Biochemist: Which surface of the target does this nanobody cover?

Structural biologist: A patch on a eukaryotic thioredoxin-like protein, formed by the loop near its N-terminus, the following helix and a neighbouring strand. Every structure and effect we discuss is a computed prediction, with no binding measurements behind it.

Biochemist: Here is the target: MSYFLPHLPSGWHVDEAIKSEEDRVVVIRFGHDWDPQCMTMDETLYGISEKVQNFAVVYLVDITDVPDFNKMYELYDPCTVMFFYRNKHIMIDLGTGNNNKINWAMDNKQEVGFVQFF

And the starting nanobody: EVQLVESGGGLVQAGGSLRLSCVASGISLINSWTAWYRQPPGNERDWVATIKDDKTHYADSVKGRFTVSRDNAKNTLYLQMNSLEPEDTATYYCWDQKSWIWGQGTLVTVSS

A model of the two together, with the target as the first chain:
């Protein structure tokens, strides 16, 4: 499933993806396609992306190929999902309090909350 | 309805050249960044090249051999592939940022 979501191959592409969306939330999964946590997250993100595509877009970033953001966003976990709106990092509440990132596997309740947010 | 349709793939001998086209309908490519990706058989989809306005970006593996360009009058993205190698064998996909869609792909096979 992760190979169907677009990869952003450089810091420039990440910046452009965030900058060029005026009305949609940019969702970025930082990690590796081969990591089991990312594989689980990417399956969830792909399914959600079809439901919310008028309101959000989803991108994948390999943190080794694109290390530009690792220190800034403390991307030390195998899988991290972050949200950006109008060129700003935003927090999102999936019933766990406001989070500046998601670095755990979403359960069914959090998945519903994600869709309802959009 | 927004669509991207790739064409121009085929069988070519190593050292040869090929030009791929991606025709967009339902959206203008002018203000979007658009890209070519490729998926070798049995492998993941890899980025190849991106164009936005007059700026272009290339994967290291294709730099100097491939050129991405755009014809605004035809609403068409191109990939000129020169000095082809067997490792370039893949299905090539066009992707558009604004519409957030893929084309169906066009197969390129490079024989040794």
């Amino acid at each position: 499933m992760s190979y169907f979501l677009p990869h952003l191959p450089s810091g420039w592409h990440v910046d452009e993806a965030i900058k060029s969306e005026e009305d949609r939330v940019v969702v970025i999964r930082f990690g590796h396609d081969w990591d089991p946590q990312c594989m689980t997250m990417d399956e969830t993100l792909y399914g959600i992306s079809e439901k919310v595509q008028n309101f959000a877009v989803v991108y994948l970033v390999d943190i080794t190929d694109v290390p530009d953001f690792n220190k800034m966003y403390e991307l030390y976990d195998p899988c991290t999902v972050m949200f950006f709106y109008r060129n700003k990092h935003i927090m999102i509440d999936l019933g766990t309090g406001n989070n500046n990132k998601i670095n755990w596997a979403m359960d069914n309740k959090q998945e519903v909350g994600f869709v309802q947010f959009f | 309805e927004v669509q991207l349709v790739e064409s121009g793939g085929g069988l070519v001998q190593a050292g040869g050249s090929l030009r791929l086209s991606c025709v967009a309908s339902g959206i203008s490519l002018i203000n979007s960044w658009t890209a070519w990706y490729r998926q070798p058989p049995g492998n993941e989809r890899d980025w190849v090249a991106t164009i936005k306005d007059d700026k272009t970006h290339y994967a290291d593996s294709v730099k100097g051999r491939f050129t991405v360009s755009r014809d605004n009058a035809k609403n068409t993205l191109y990939l000129q592939m020169n000095s082809l190698e067997p490792e370039d064998t893949a299905t090539y996909y066009c992707w558009d940022q604004k519409s957030w869609i893929w084309g169906q792909g066009t197969l390129v096979t490079v024989s040794s």

Numbering runs sequentially along each chain, without an antibody scheme. How do the two meet?

Structural biologist: The binder's CDR1 and CDR2 face the helix, while CDR3 reaches the loop and strand. Its framework participates too: Tyr37 and Trp102 hydrogen-bond to the target's backbone at His7 and Phe4, respectively, and Trp47 rests against the target's Pro9 and His13. This design is our first incumbent, the best so far, against which edits are judged.

Biochemist: Consider S28L/Q97K/W100D. Does it raise, lower or preserve predicted binding?

Structural biologist: It lowers it sharply, leaving no reliable pose. Ser28 in CDR1 has no steady contact to lose. In CDR3, however, Gln97 hydrogen-bonds to the target's Glu21, and Trp100 covers the target's Leu5, Pro6, Ser49 and Val57 through Tyr59. Aspartate probably suits that largely nonpolar patch poorly, though the three edits cannot be separated.

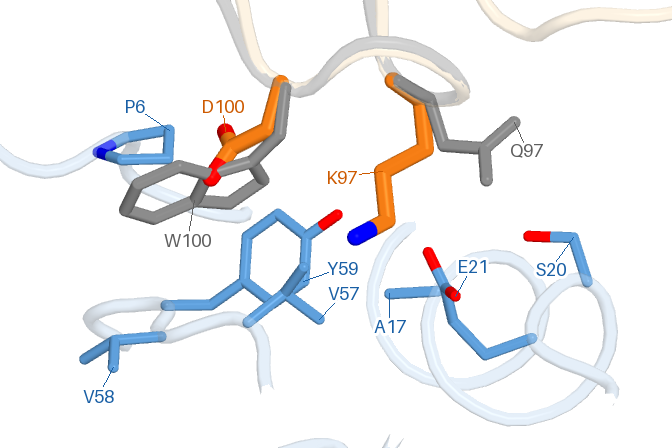
W100D and Q97K overlaid on the earlier pose near the target's Pro6, Glu21 and Tyr59, with old side chains gray, new ones orange and target residues blue. Throughout, dashed lines are the polar contacts of just the one model drawn; the discussion ignores those that don't recur across predictions.

Biochemist: Is the T50I variant expected to bind worse than the incumbent?

Structural biologist: Yes, much worse, and its placement becomes uncertain. Thr50 in CDR2 both touches and hydrogen-bonds to the target's His13. Isoleucine keeps the branched shape but adds bulk and lacks the hydroxyl, so this spot seems to need a small polar group.

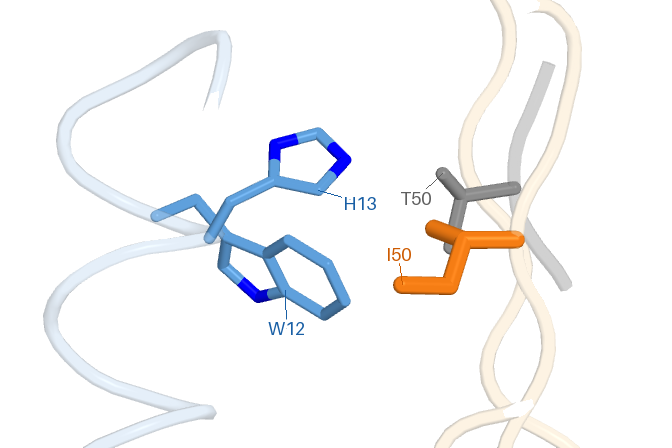
T50I beside the target's Trp12 and His13.

Biochemist: Weaker or stronger in the prediction: the binder with K52T?

Structural biologist: Stronger, so it becomes the incumbent. Lys52 in CDR2 forms a salt bridge with the target's Glu16, whereas threonine lies against the target's Trp12. The binder's Trp33 also loses contact with the target's His13. A compact side chain against an aromatic ring may be worth more here than a flexible ion pair.

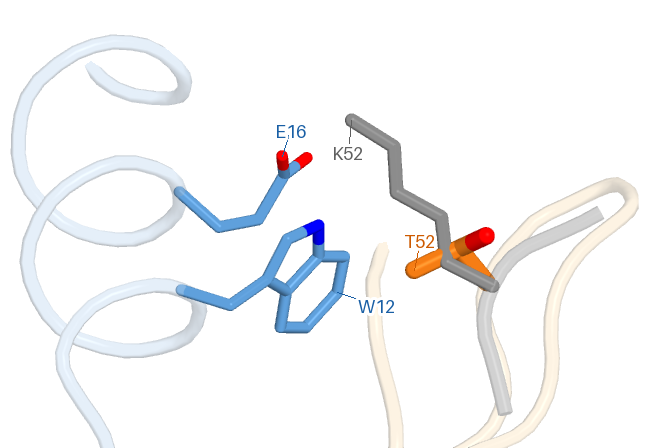
K52T with the target's Trp12 and Glu16.

Biochemist: Can you tell me whether T52K/Q97Y/W100I damages the interface?

Structural biologist: Yes, predicted binding suffers badly, and no trustworthy pose emerges. The design undoes the threonine's gain, replaces the amide that bonds to the target's Glu21 with a bulky ring, and removes Trp100's broad surface. Any of these could contribute.

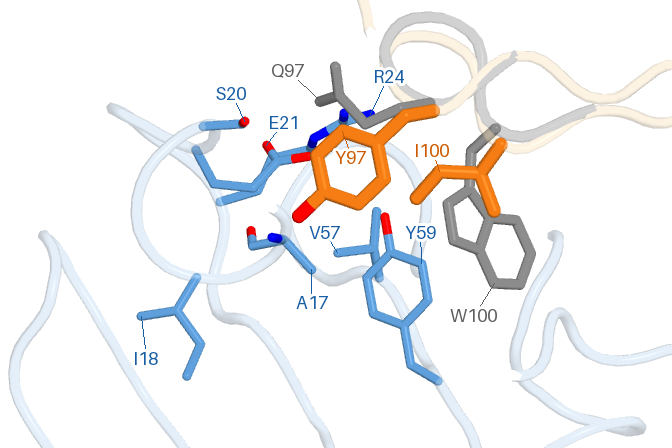
W100I and Q97Y overlaid on the earlier pose near the target's Glu21, Val57 and Tyr59.

Biochemist: Would the W100L variant outcompete the incumbent for the target?

Structural biologist: No, it is predicted to lose heavily, with no dependable pose. Leucine is hydrophobic too, but presumably cannot reproduce the way tryptophan's flat ring system spans the target's loop and strand. Being nonpolar is evidently insufficient at this position.

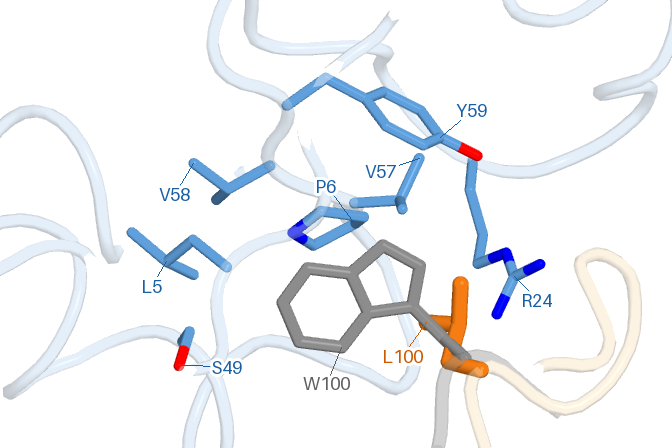
W100L among the target's Leu5, Pro6, Val57 and Tyr59.

Biochemist: Consider W33E/T52S/K98V. Does modelled binding rise, fall or hold?

Structural biologist: It falls steeply, and the binder cannot be placed reliably. Trp33 in CDR1 sits against the target's Leu8, Glu16, Ala17 and Tyr59, so glutamate there could sacrifice packing and repel Glu16. Serine also removes a methyl at the binder's contact with the target's Trp12, and valine shortens CDR3's position 98, so the blame may be shared.

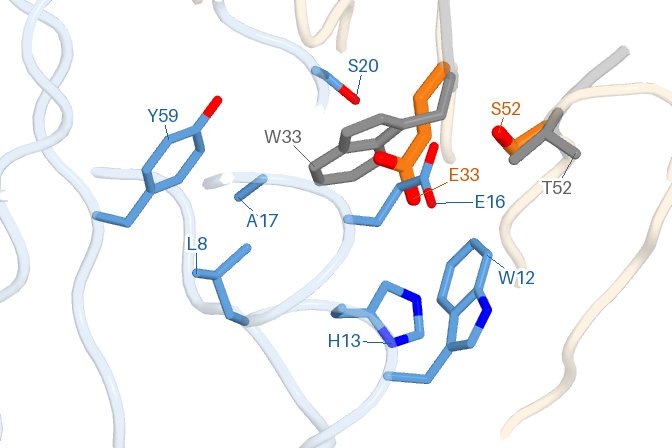
W33E and T52S overlaid on the earlier pose near the target's Leu8, Trp12, Glu16 and Tyr59.

Biochemist: Is H57K/K98R/W100S a worse binder than the incumbent in the prediction?

Structural biologist: No, it's better, and it takes over. Ser100 gives up tryptophan's extensive packing and hydrogen-bonds to the target's Arg24. Lys57 in CDR2 keeps histidine's contact with the target's Trp12, and Arg98 keeps the backbone bond to Arg24. Elsewhere, the binder's Lys55 now meets Trp12, and its Gln97 bonds to the target's Ser20. Polar contacts may compensate for the lost ring, but the gain belongs to the combination.

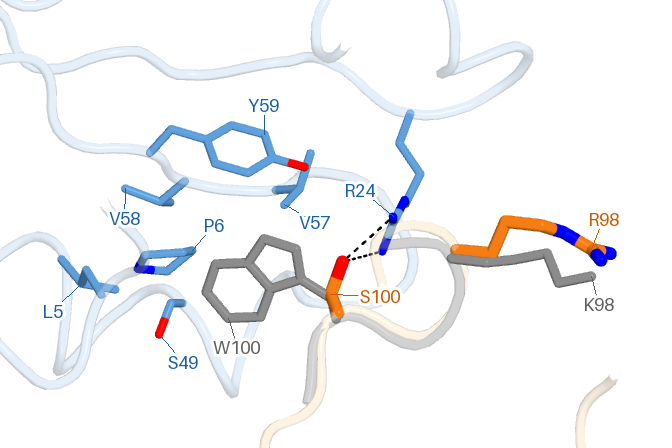
W100S and K98R with the target's Pro6, Arg24, Val57 and Tyr59.

Biochemist: Weaker or stronger, as modelled: K57H/Q97K/S100I?

Structural biologist: Far weaker, without a credible pose. Gln97 now bonds to the target's Ser20 and Glu21, and lysine may not match its geometry despite complementing the glutamate's charge. Isoleucine cannot make Ser100's hydroxyl bond to the target's Arg24, and position 57 reverts as well, so no single cause stands out.

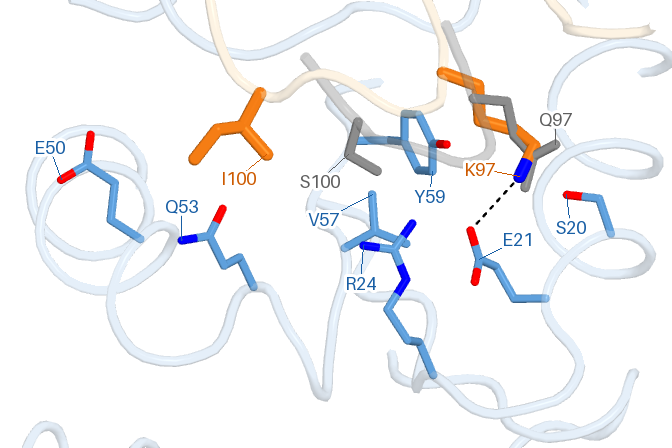
Q97K and S100I near the target's Ser20, Glu21 and Arg24.

Biochemist: Could you say whether R98K harms the interface?

Structural biologist: No, it is predicted to help, giving a new incumbent with the original lysine restored. Both residues bond to the target's Arg24 through the backbone, so the contacts don't explain the gain. It does suggest that the earlier triple edit improved despite its arginine.

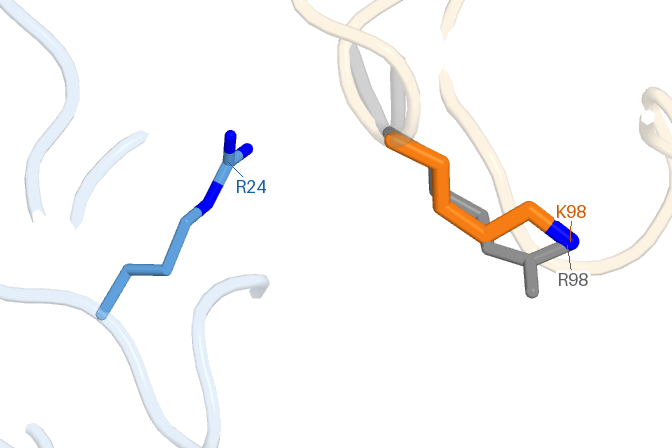
R98K beside the target's Arg24.

Biochemist: Would W95V outcompete the incumbent?

Structural biologist: No, it is expected to lose by a wide margin. Trp95 in CDR3 packs against the target's Pro6 and Tyr59, while valine holds no steady contact. The pose shifts, breaking the bonds from the binder's Tyr37 to the target's His7 and from Gln97 to the target's Glu21. New contacts, including a salt bridge from Lys55 to the target's Glu16, don't compensate. The large ring probably keeps the binder seated.

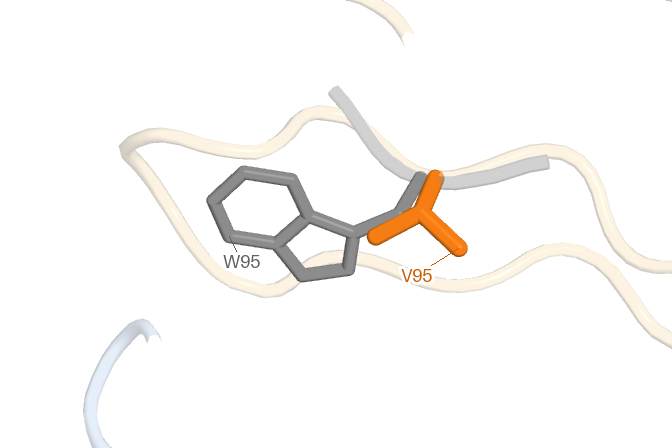
W95V with the old binder overlaid on the new pose, and no target residue near enough to draw.

Biochemist: Consider K98V alone. Does it raise, lower or preserve computed binding?

Structural biologist: It lowers it. The backbone bond to the target's Arg24 survives, and the binder's Thr50 even gains contact with the target's Trp12, so the contacts offer no explanation. Lysine is preferred over both valine and arginine here.

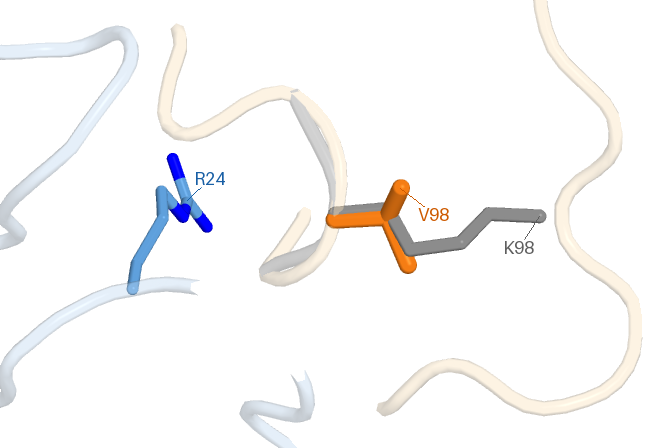
K98V beside the target's Arg24.

Biochemist: Is Q97S predicted to bind worse than the incumbent?

Structural biologist: No, they're comparable, and the incumbent stays. Serine loses glutamine's contacts with the target's Ser20 and Glu21 but keeps the backbone bond to the target's Arg24. Those side-chain bonds therefore look dispensable, at least when the replacement is small and polar.

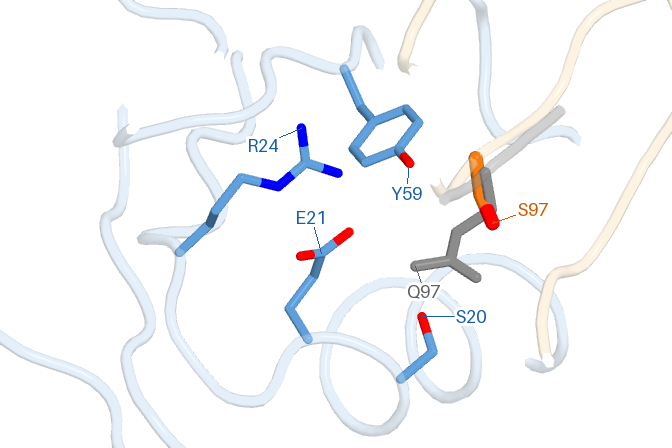
Q97S with the target's Ser20, Glu21 and Arg24.

Biochemist: Weaker or stronger in the model: W33K/K57Y/S100L?

Structural biologist: Much weaker, with no convincing pose. Lysine might pair with the target's Glu16, but lacks Trp33's broad face. Tyrosine puts a ring where Lys57 lies against the target's Trp12 and His13, and leucine removes the hydroxyl that bonds to the target's Arg24. Their separate costs are unknown.

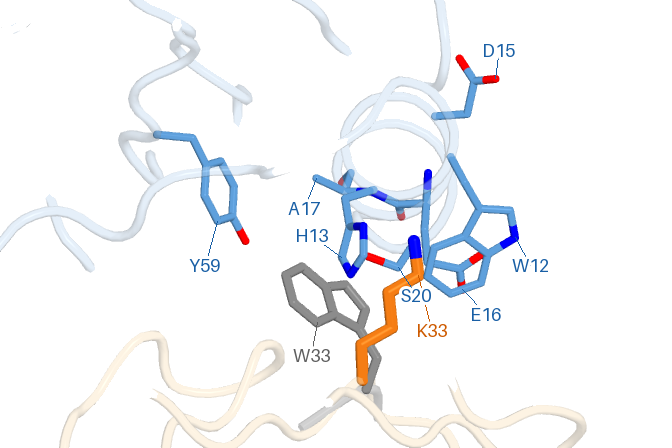
W33K overlaid on the earlier pose near the target's Glu16, Ala17 and Tyr59.

Biochemist: Can you tell whether W95Y/Q97H/S100M damages the interface?

Structural biologist: Yes, predicted binding suffers severely, and the pose is unresolved. Tyrosine offers the target's Pro6 and Tyr59 a smaller ring than Trp95 does, while histidine and methionine add bulk near the target's Arg24. Lost packing, crowding and the missing Ser100 hydroxyl are all plausible causes.

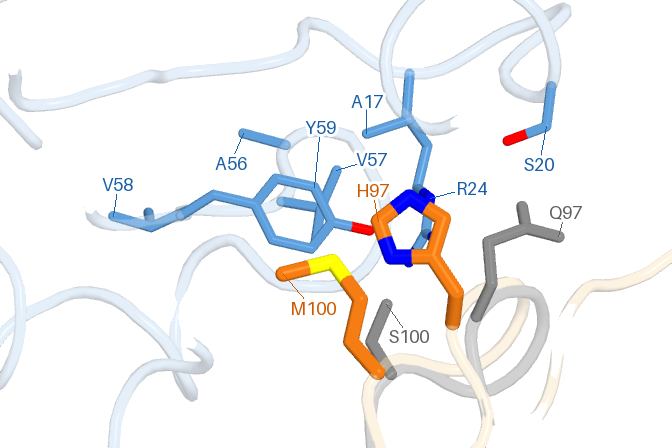
Q97H and S100M overlaid on the earlier pose near the target's Ser20, Arg24 and Val57.

Biochemist: Would S100T beat the incumbent for the target?

Structural biologist: No, it is predicted to fall far behind. Threonine retains a hydroxyl, yet touches the target's Val57 instead of bonding to Arg24. The binder's Trp33 also trades the target's Tyr59 for His13. The extra methyl may misalign the hydroxyl and disturb the wider fit.

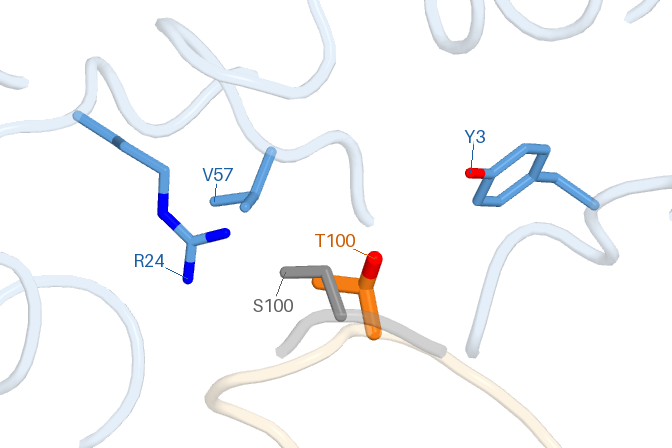
S100T with the target's Tyr3, Arg24 and Val57.

Biochemist: Consider S100R. Does expected binding go up, go down or stay level?

Structural biologist: It goes far down, and no reliable pose remains. A small partner for the target's Arg24 becomes a long, positively charged side chain, so repulsion or crowding could be responsible.

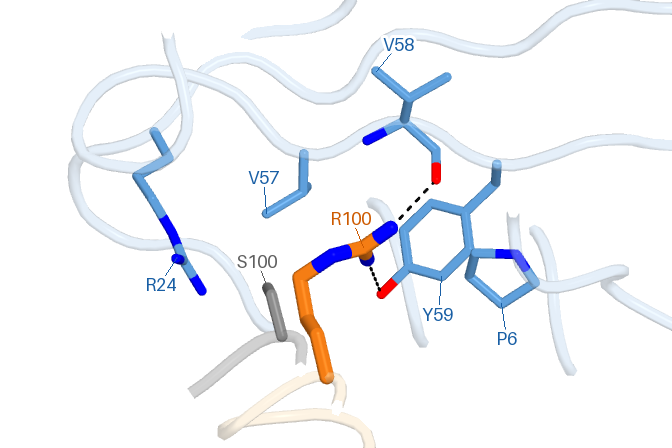
S100R near the target's Arg24, Val57 and Tyr59.

Biochemist: Is K55I/K57N/K98E worse than the incumbent in modelled binding?

Structural biologist: Yes, far worse. In CDR2, Ile55 loses steady contact with the target's Trp12, and Asn57 only grazes Trp12 and His13. Glu98 keeps the backbone bond to the target's Arg24. Long lysines may suit the helix's aromatic rings and nearby acidic residues, but all three change together.

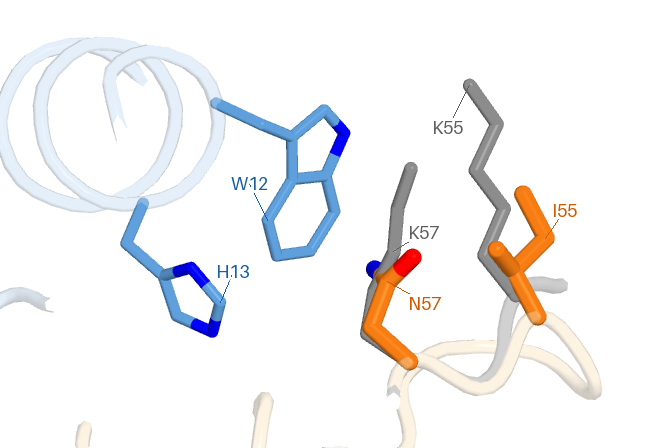
K57N and K55I with the target's Trp12 and His13.

Biochemist: Weaker or stronger, by prediction: K57Y/Q97L/S100G?

Structural biologist: Far weaker, with the binder's placement uncertain. Leucine cannot make Gln97's side-chain bonds, though serine manages without them. Glycine removes the hydroxyl facing the target's Arg24 and may loosen CDR3, while tyrosine alters the contact with the target's Trp12 and His13. No one edit can be blamed.

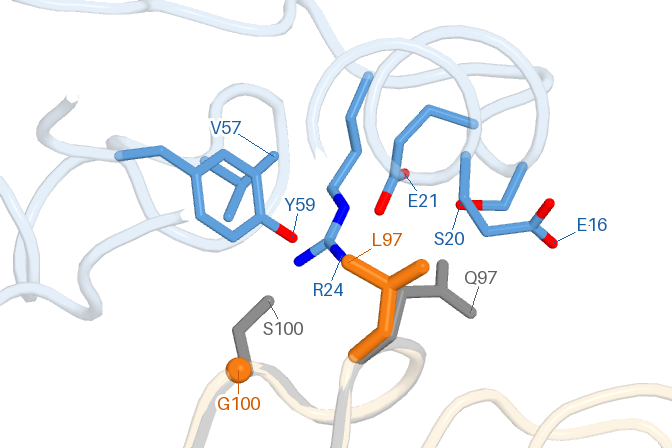
Q97L and S100G overlaid on the earlier pose near the target's Ser20, Glu21 and Arg24.

Biochemist: Which design comes out best overall?

Structural biologist: The one carrying K52T/H57K/W100S. Its predicted binding is far better than the starting design's, with moderate confidence in the interface.

Its sequence is: EVQLVESGGGLVQAGGSLRLSCVASGISLINSWTAWYRQPPGNERDWVATITDDKTKYADSVKGRFTVSRDNAKNTLYLQMNSLEPEDTATYYCWDQKSSIWGQGTLVTVSS

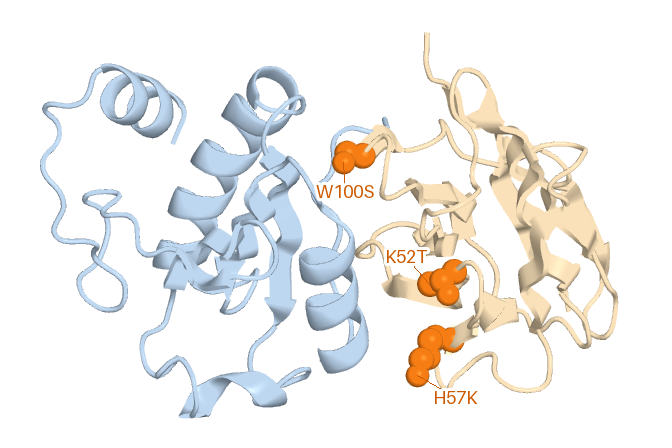
The final complex, with the target pale blue, the binder pale orange and side chains that differ from the start as orange spheres.

Biochemist: So what does this target want from a binder?

Structural biologist: The predictions favor a large aromatic at binder position 95 against the target's Pro6 and Tyr59. Along the helix, they favor Thr50 bonding to the target's His13 and Thr52 against its Trp12. Trp33, Lys55 and Lys57 also look worth keeping, although they change only alongside other edits. The framework's Tyr37, Trp47 and Trp102 hold the target's N-terminal loop, but go untested.

Near the target's Arg24, the predictions favor lysine at binder position 98 and accept glutamine or serine at 97. Position 100 is selective: tryptophan packs broadly in the earlier designs, and serine bonds to Arg24 in the best one, but leucine, threonine and arginine each fare badly as single edits. Avoid those, along with isoleucine at 50 and valine at 95 or 98, and don't assume that a similar side chain will fit just as well.